# Mutations in an antibody Fv directed at a TetR family regulator domain

A leucine on the first helix of the target lies in a hydrophobic patch that the starting antibody Fv covers with its heavy chain. The light chain meets a neighbouring surface where charged and nonpolar side chains mix. The target is a TetR family transcriptional regulator C-terminal domain-containing protein from Streptosporangiales. All structures and binding effects described here are model predictions, and experiments might show something different.

Target sequence: MPVAEVAELAARLVHAELREDRRRTLARYELALEATRRPELRALYDARGRHFRRTAVALLAAAGSNDPERHGDRLVAFAEGLMFYALAGAGAEPGLDDLRTAVRDFLNGVLR

Starting Fv: VH: EVKLDETGGGLVQPGRPMKLSCVASGFFFIFFTHNWVRQSPEKGLEWVAQIKAKAYNYETYYSDSVKGRFTISRDDSKSSVYLQMNNLRAEDMGIYYCTSYLGFFNYWGQGTLVTVSA VL: DVVMTQTPLSLPVSLGDQASISCRSSQSLLDLFFNDRLHWYLQKPGQSPKLLIYKASNRSSGVPDRFSGSGSGTDFTLKISRVEAEDLGVYFCSQDVQLPITFGGGTKLEIK

The predicted pose of the binder on its target:
């Protein structure tokens, strides 16, 4: 599957997360922080992480990654960083074209 | 442009089989979960079956009303979903929609009519 | 199974009126990601259902802002601020928090 098509799908999924109810996304970040302090929340947080990871691994495998597990984890970390920076950090909210470029740059970097 | 195109409906006698097909285009079919949903005047909209993507081992699920009689399958190389319906009953009559989802992406076909009549 | 109850079954309106449709579920629709997995569809005569609102409050692409969704847990409302002729048809709520996916019985929005 061409890298550009994989980047398009990933960018659209991230862009949709940025357009959804900000309160729910911020609550997700609060859960993440609470899970570091409250073991009873750890399993809930880990289940969510496994869900995102499965999609990311599948995207990297389709793009021809030689290590889809590792590169998928990195894609999740990259996407979470973009979202956190836009919603809770100092960054401006990226448009869809910005996200296309960012994900394509990421993919080109890991698929060398 | 996204398209789901159902075919294979028509008139069938009770107890006979029928196979529905759904051909997809315009989206990344292989990452999506696919369903069949049917609609009748008596029961409204009713979920029938689901098939997961490869990342979820192509797991399949069925409503209790069709379990053991219907089989959902997919062919990722043809961007197609199928519903094999065996031992059709009057209560299976309705319009069958192919639906696909991933996150907020949600697509429905136009439907194919299944009529079960003696 | 999660039972979805819509009221009213029929909603006669004049063009320009506000319309409000209720959907109640037999159990919470909140998923592991803090999303209310409640979706609204419009089915116009002779057409398949089309997604209007996903995850209780998010408008699907191309849906006018006169449509709004609200609610959480088990009680949800779809509002149309100024009904237009193109809004007529049958509205369905749906949950996909668990299988089987279930739908409300529909609300027919029609002219008085």
């Amino acid at each position: 599957m061409p890298v550009a098509e994989v980047a398009e799908l990933a960018a659209r999924l991230v862009h949709a997360e940025l357009r959804e109810d900000r309160r729910r996304t911020l609550a997700r970040y609060e859960l993440a922080l609470e899970a570091t302090r409250r073991p009873e929340l750890r399993a809930l947080y880990d289940a969510r992480g496994r869900h995102f990871r499965r999609t990311a691994v599948a995207l990297l495998a389709a793009a021809g990654s030689n290590d889809p597990e590792r590169h998928g984890d990195r894609l999740v970390a990259f996407a979470e960083g973009l979202m956190f920076y836009a919603l809770a950090g100092a960054g401006a909210e990226p448009g869809l074209d910005d996200l296309r470029t960012a994900v394509r740059d990421f993919l080109n970097g890991v698929l060398r | 442009e996204v398209k789901l195109d159902e075919t294979g409906g028509g008139l069938v006698q009770p107890g006979r089989p029928m196979k529905l097909s759904c051909v997809a285009s315009g989206f990344f079919f292989i990452f999506f979960t696919h369903n069949w949903v049917r609609q009748s005047p008596e029961k409204g909209l009713e979920w029938v079956a689901q098939i997961k993507a490869k990342a979820y081992n192509y797991e399949t699920y069925y409503s209790d009303s069709v379990k053991g009689r219907f089989t959902i399958s997919r062919d990722d190389s043809k961007s197609s979903v199928y519903l094999q319906m065996n031992n059709l009953r009057a209560e299976d009559m309705g319009i069958y929609y192919c639906t696909s989802y991933l996150g907020f992406f949600n697509y429905w076909g136009q439907g194919t009519l299944v009529t079960v009549s003696a | 199974d999660v039972v979805m109850t819509q009221t009213p079954l029929s909603l006669p309106v004049s063009l320009g009126d506000q319309a409000s449709i209720s959907c109640r579920s037999s159990q919470s629709l909140l998923d592991l990601f803090f999303n209310d997995r409640l979706h609204w569809y419009l089915q116009k005569p002779g057409q398949s259902p089309k997604l209007l609102i996903y995850k209780a409050s998010n408008r699907s692409s191309g849906v006018p802002d006169r449509f709004s969704g609200s609610g959480s847990g088990t009680d949800f409302t779809l509002k149309i601020s100024r009904v237009e002729a193109e809004d007529l048809g049958v509205y369905f709520c749906s949950q996909d928090v668990q299988l089987p996916i279930t739908f409300g019985g529909g609300t027919k929005l029609e002219i008085k």

Binder residues carry the prefix H: or L: for the heavy or light chain, and target residues have none. Numbering is sequential along each chain and follows no antibody scheme. Each mutant is built from, and compared with, the incumbent, meaning the best design so far.

## H:L102E + L:F33G

H:Leu102 in CDR-H3 rests on Leu9 and Leu13 of the hydrophobic patch, while L:Phe33 in CDR-L1 lies against Arg48. With glutamate and glycine in their places, predicted affinity decreases sharply, and the starting design remains the incumbent.

The mutant has no reliable binding pose. Burying a carboxylate among leucines is probably costly, as is removing an aromatic ring, but the two effects cannot be separated.

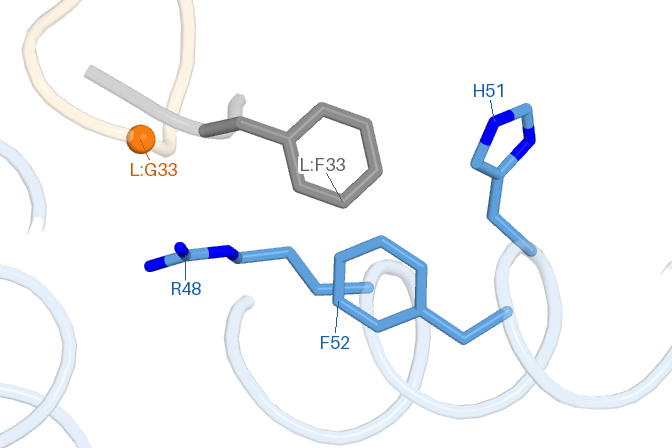
L:F33G laid onto the incumbent's pose near Arg48, His51 and Phe52, with the old side chain gray, the new residue orange and the target's residues blue. The close-ups each come from a single predicted structure, whose polar contacts are dashed; a bond that most other predictions lack is treated as absent in the text.

## H:L102Y

Here the leucine that touches Leu9 and Leu13 becomes tyrosine, with no other change. The mutant is far inferior by the score and is discarded.

The complex again cannot be modelled with confidence, and this time the loss belongs to H:102 alone. The patch may favor a compact aliphatic side chain over a long, rigid ring with a polar tip.

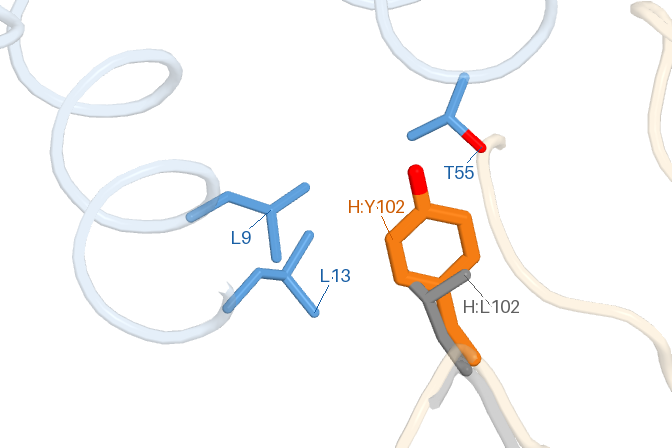
H:L102Y with Leu9, Leu13 and Thr55.

## H:F28I + H:Y56D + L:F34L

H:Phe28 in CDR-H1 covers Met1, Glu5 and Leu9, and L:Phe34 touches Leu31. H:Tyr56 in CDR-H2 lies against His51 and Arg54, hydrogen-bonding to the histidine. Replacing all three leaves predicted affinity about the same, so the incumbent stays.

H:Ile28 keeps the same partners, H:Asp56 forms a salt bridge with Arg54, and L:Leu34 only grazes Arg24 and Ala27. The new charge pair may offset the lost packing, or each change may matter little.

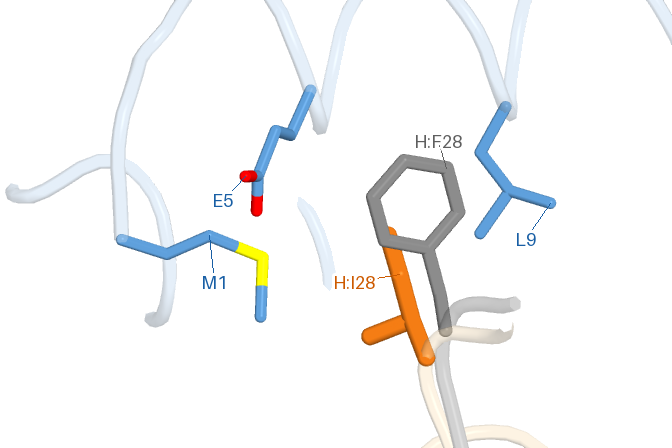
H:F28I with Met1, Glu5 and Leu9.

## H:F28L + L:A56W

Leucine replaces the H:Phe28 ring over Met1, Glu5 and Leu9, and tryptophan replaces L:Ala56 in CDR-L2, which scarcely reaches Arg24. Predicted affinity increases, and both mutations enter the incumbent.

H:Leu28 retains the ring's contacts. L:Trp56 lies against Asp21 and Arg24, although a backbone hydrogen bond between L:Lys55 and Arg24 disappears. Either a better aliphatic fit beside Leu9 or the added indole surface could account for the gain.

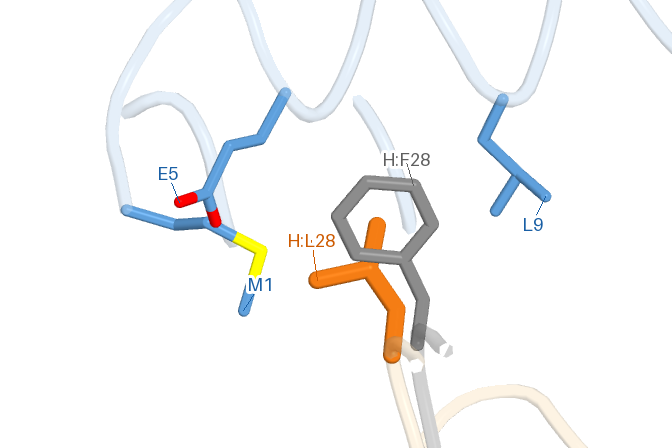
H:F28L with Met1, Glu5 and Leu9.

## H:A55S + H:L102M + L:F33Y

These conservative mutations affect H:Ala55 beside Arg54, H:Leu102 on Leu9 and Leu13, and L:Phe33 against Arg48. The combination is inferior by the score and is not kept.

Each new residue keeps its predecessor's partners, so the contacts do not explain the loss. Flexible methionine might fit the patch less well than branched leucine, but either added hydroxyl could also be responsible.

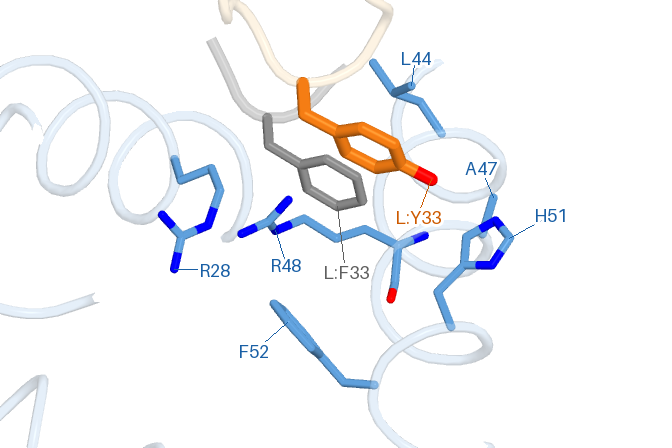
L:F33Y with Arg48 and the surrounding Arg28, Leu44, Ala47, His51 and Phe52.

## H:L28E + H:Y56L + H:L102R

Charged residues replace H:Leu28, on Met1, Glu5 and Leu9, and H:Leu102, on Leu9 and Leu13. Leucine replaces H:Tyr56, which touches Arg54 and hydrogen-bonds to the side chain and backbone of His51. Predicted affinity decreases steeply, and the incumbent stands.

No dependable pose emerges. Glutamate and arginine at H:102 have now both accompanied large losses, which suggests that the patch tolerates neither charge, although neither is tested alone.

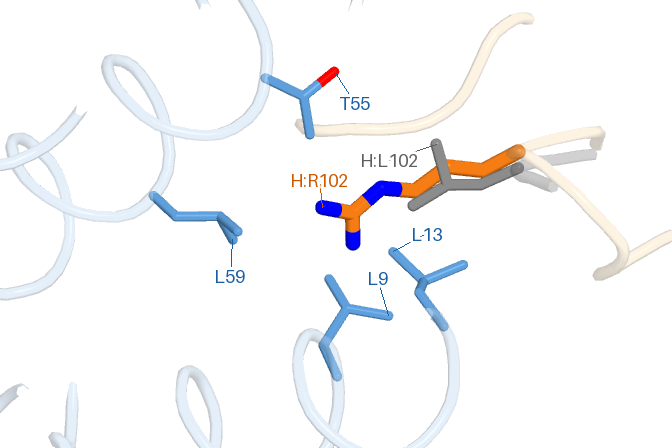
H:L102R laid onto the incumbent's pose, with Leu9, Leu13, Thr55 and Leu59.

## H:F31M + L:F33Y + L:F34V

H:Phe31 spans Met1, Leu9, Ala58, Leu59 and Ala62, and L:Phe33 adjoins Arg48. L:Phe34 covers Ala27, Arg28 and Leu31 and makes a backbone hydrogen bond with Arg24. The mutant is about level with the incumbent by the score and does not displace it.

H:Met31 reaches Leu9, Thr55, Ala58 and Leu59, and L:Tyr33 adds a hydrogen bond to the Arg48 backbone. L:Val34 keeps only its backbone bond. Elsewhere, H:Leu28 gains contact with Val6 and L:Tyr54 with Glu20, so gains and losses may cancel.

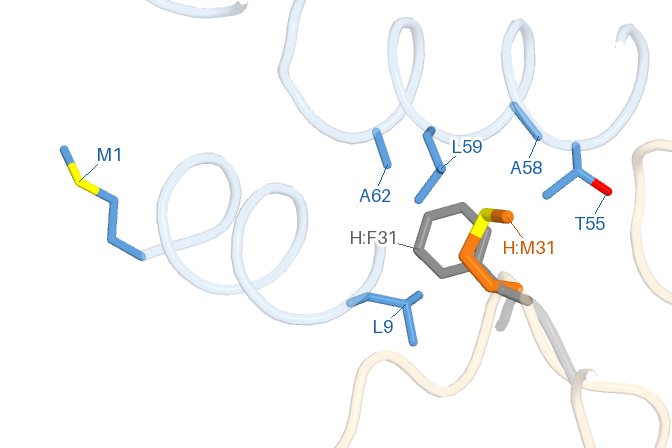
H:F31M with Met1, Leu9, Thr55, Ala58, Leu59 and Ala62.

## L:V97L

L:Val97 in CDR-L3, which has no stable contact with the target, becomes leucine. Predicted affinity is essentially unchanged, and valine is retained.

Leucine also finds no lasting partner, presumably because the position is too remote for an extra methylene to matter.

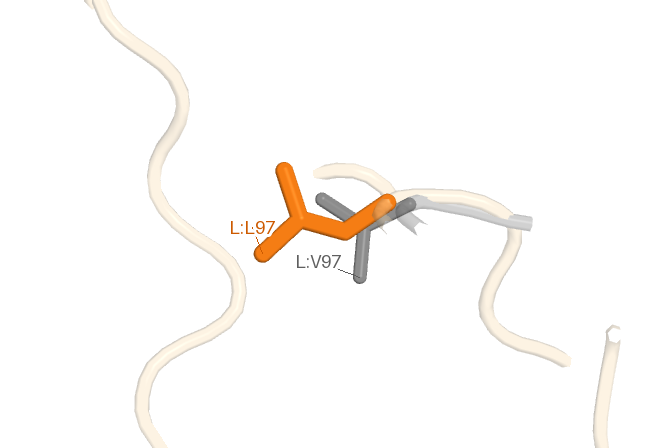
L:V97L, with no target residue close enough to be drawn.

## H:Y56H + H:F104S

Histidine replaces H:Tyr56, which hydrogen-bonds to His51 and touches Arg54, while serine replaces H:Phe104, which sits on Arg12 and Ala16. By the score the two designs are comparable, and the incumbent is kept.

H:His56 merely brushes His51 and Arg54, as H:Ser104 does Ala16. Losing these interactions at no evident cost suggests that neither the tyrosine's hydrogen bonds nor the ring at H:104 is essential.

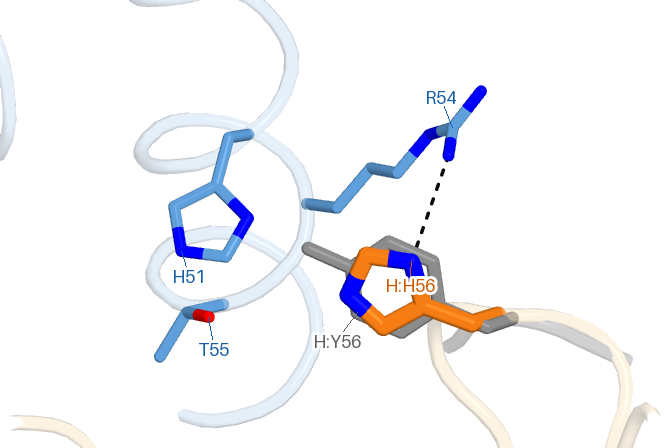
H:Y56H with His51, Arg54 and Thr55.

## H:L28S + L:L30Q

Two leucines become polar: H:Leu28, against Met1, Glu5 and Leu9, and L:Leu30, in marginal contact with Arg24. Predicted affinity decreases, so both leucines stay.

H:Ser28 hardly reaches Met1 and Leu9, and L:Gln30 has no persistent contact. Lost nonpolar packing at H:28 is the likelier cause, though an effect of glutamine on the shape of CDR-L1 cannot be excluded.

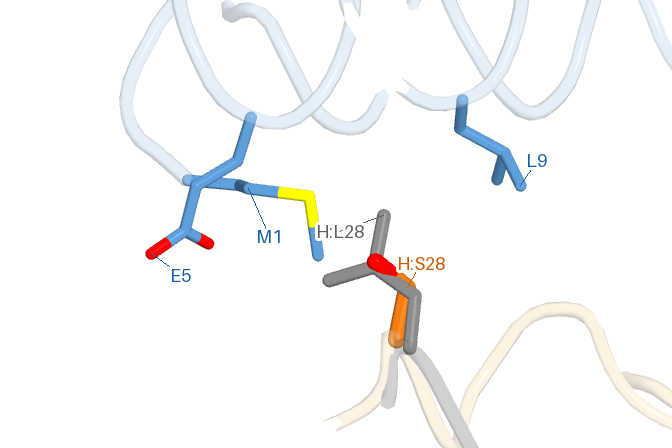
H:L28S with Met1, Glu5 and Leu9.

## H:Y56F

This mutation removes only the hydroxyl of H:Tyr56, the residue that hydrogen-bonds to His51 and leans on Arg54. The mutant is superior by the score and becomes the incumbent.

H:Phe56 lies against both His51 and Arg54 without those hydrogen bonds. A polar group must shed water to bond across an interface, and the hydroxyl may not have repaid that cost. Phenylalanine also keeps ring packing that the earlier aspartate and histidine largely give up.

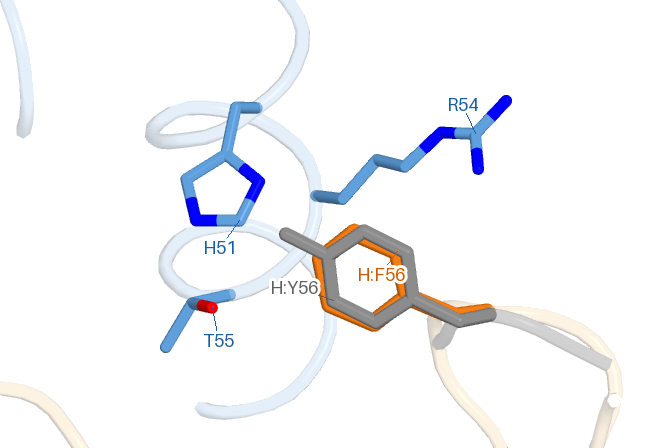
H:Y56F with His51, Arg54 and Thr55.

## H:F31V + H:A53L + H:F104I

H:Phe31 contacts Met1, Leu9, Ala58, Leu59 and Ala62, H:Ala53 has no regular partner, and H:Phe104 now covers Arg12, Leu13 and Ala16. With branched aliphatic residues at all three positions, predicted affinity increases, and the set is carried forward.

H:Val31 touches Ala58 and Leu59, H:Leu53 grazes Ala58, and H:Ile104 rests on Ala16. H:Ile30 gains Ala62, but H:Leu28 loses Met1 and Glu5, and H:Leu102 loses Leu9. These sparser contacts do not explain the improvement. Smaller side chains at H:31 and H:104 may let the loops settle more easily, but no single mutation can be credited.

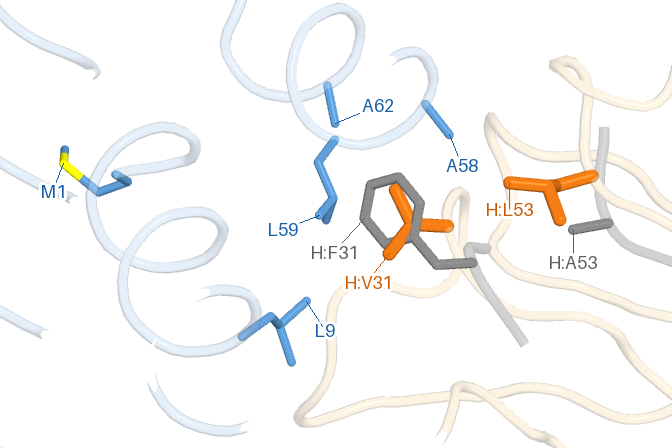
H:F31V and H:A53L with Met1, Leu9, Ala58, Leu59 and Ala62.

## L:D36E + L:W56A + L:S60A

L:Asp36 forms a salt bridge with Arg24, L:Trp56 lies against the same arginine, and L:Ser60 makes no consistent contact. Mutating them together has little effect on predicted affinity, and the incumbent remains.

None of the new residues engages the target steadily, even though glutamate preserves the negative charge. These interactions with Arg24 may be worth little, as is common where water competes for a charged side chain.

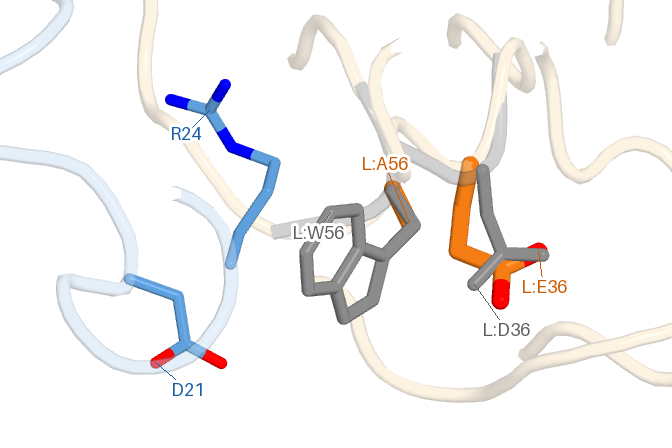
L:W56A and L:D36E with Asp21 and Arg24.

## H:L28W + H:F105E

Tryptophan replaces H:Leu28, now touching Leu9, and glutamate replaces H:Phe105, which lies across Leu9, Arg12 and Leu13. By the score this mutant is greatly inferior, and it is dropped.

Its pose is too uncertain to interpret. Glutamate could in principle pair with Arg12, but it would also put a charge against the leucines. Crowding by the bulky tryptophan is another possible cause.

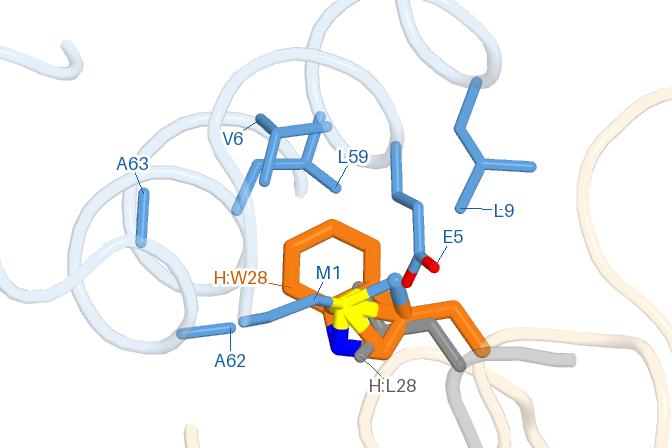
H:L28W with Met1, Glu5, Val6, Leu9, Leu59, Ala62 and Ala63.

## H:I30Q + L:W56A + L:S60A

H:Ile30, beside Ala62, becomes glutamine, while alanine again replaces L:Trp56 on Arg24 and the unengaged L:Ser60. Predicted affinity increases, making this mutant the incumbent.

H:Gln30 still touches Ala62, and neither alanine has a stable partner. Elsewhere, L:Asp31 gains a salt bridge with Arg48, L:Leu32 reaches Leu31, and H:Leu28 recovers Glu5, which suggests a small shift in the pose. The same alanines give no gain alongside L:D36E, so either glutamine helps here or L:D36E masks their benefit there.

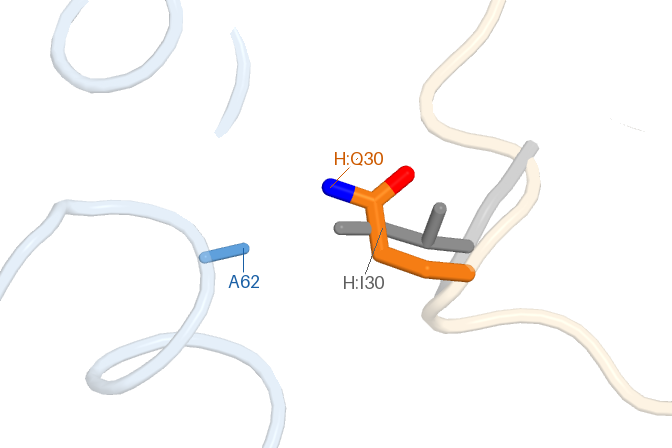
H:I30Q with Ala62.

## The resulting design

This last incumbent is the best design overall and is far superior to the start by the score, with a confidently predicted interface. It carries H:F28L + H:I30Q + H:F31V + H:A53L + H:Y56F + H:F104I + L:S60A, and L:56 has returned to its original alanine.

Final Fv: VH: EVKLDETGGGLVQPGRPMKLSCVASGFLFQVFTHNWVRQSPEKGLEWVAQIKLKAFNYETYYSDSVKGRFTISRDDSKSSVYLQMNNLRAEDMGIYYCTSYLGIFNYWGQGTLVTVSA VL: DVVMTQTPLSLPVSLGDQASISCRSSQSLLDLFFNDRLHWYLQKPGQSPKLLIYKASNRASGVPDRFSGSGSGTDFTLKISRVEAEDLGVYFCSQDVQLPITFGGGTKLEIK

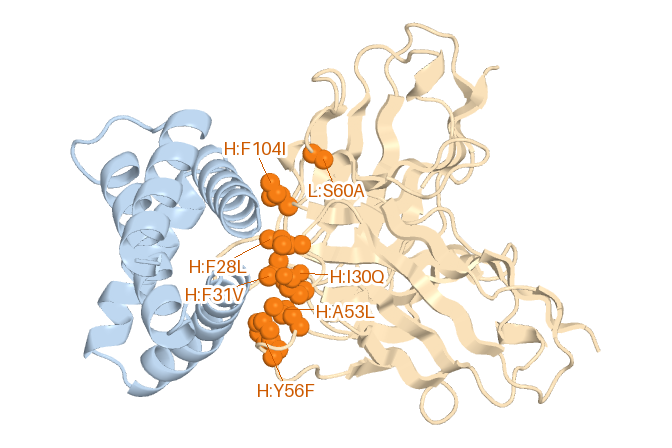
The whole final complex, with the target pale blue, the binder pale orange and the side chains that differ from the start as orange spheres.

## What the predictions favor

Above all, the predictions favor nonpolar cover for Leu9 and Leu13: leucine at H:102, phenylalanine at H:105 and a medium-sized aliphatic residue at H:28. Of these, only H:102 is tested alone. Against His51 and Arg54, they prefer phenylalanine to tyrosine at H:56. Smaller branched residues suffice at H:31 and H:104, at least in combination with H:Leu53, and glutamine is accepted at H:30.

In the modelled light chain, L:Leu32, L:Phe33 and L:Phe34 pack around Leu31 and the nearby arginines. L:Asp31, L:Asp36 and L:Lys55 supply complementary charges for Arg48, Arg24 and Glu20, respectively, although the Arg24 salt bridge appears dispensable.

The clearest substitution to avoid is tyrosine at H:102. Combined mutants also argue against charge at H:28, H:102 or H:105, against serine or tryptophan at H:28, and more tentatively against methionine at H:102.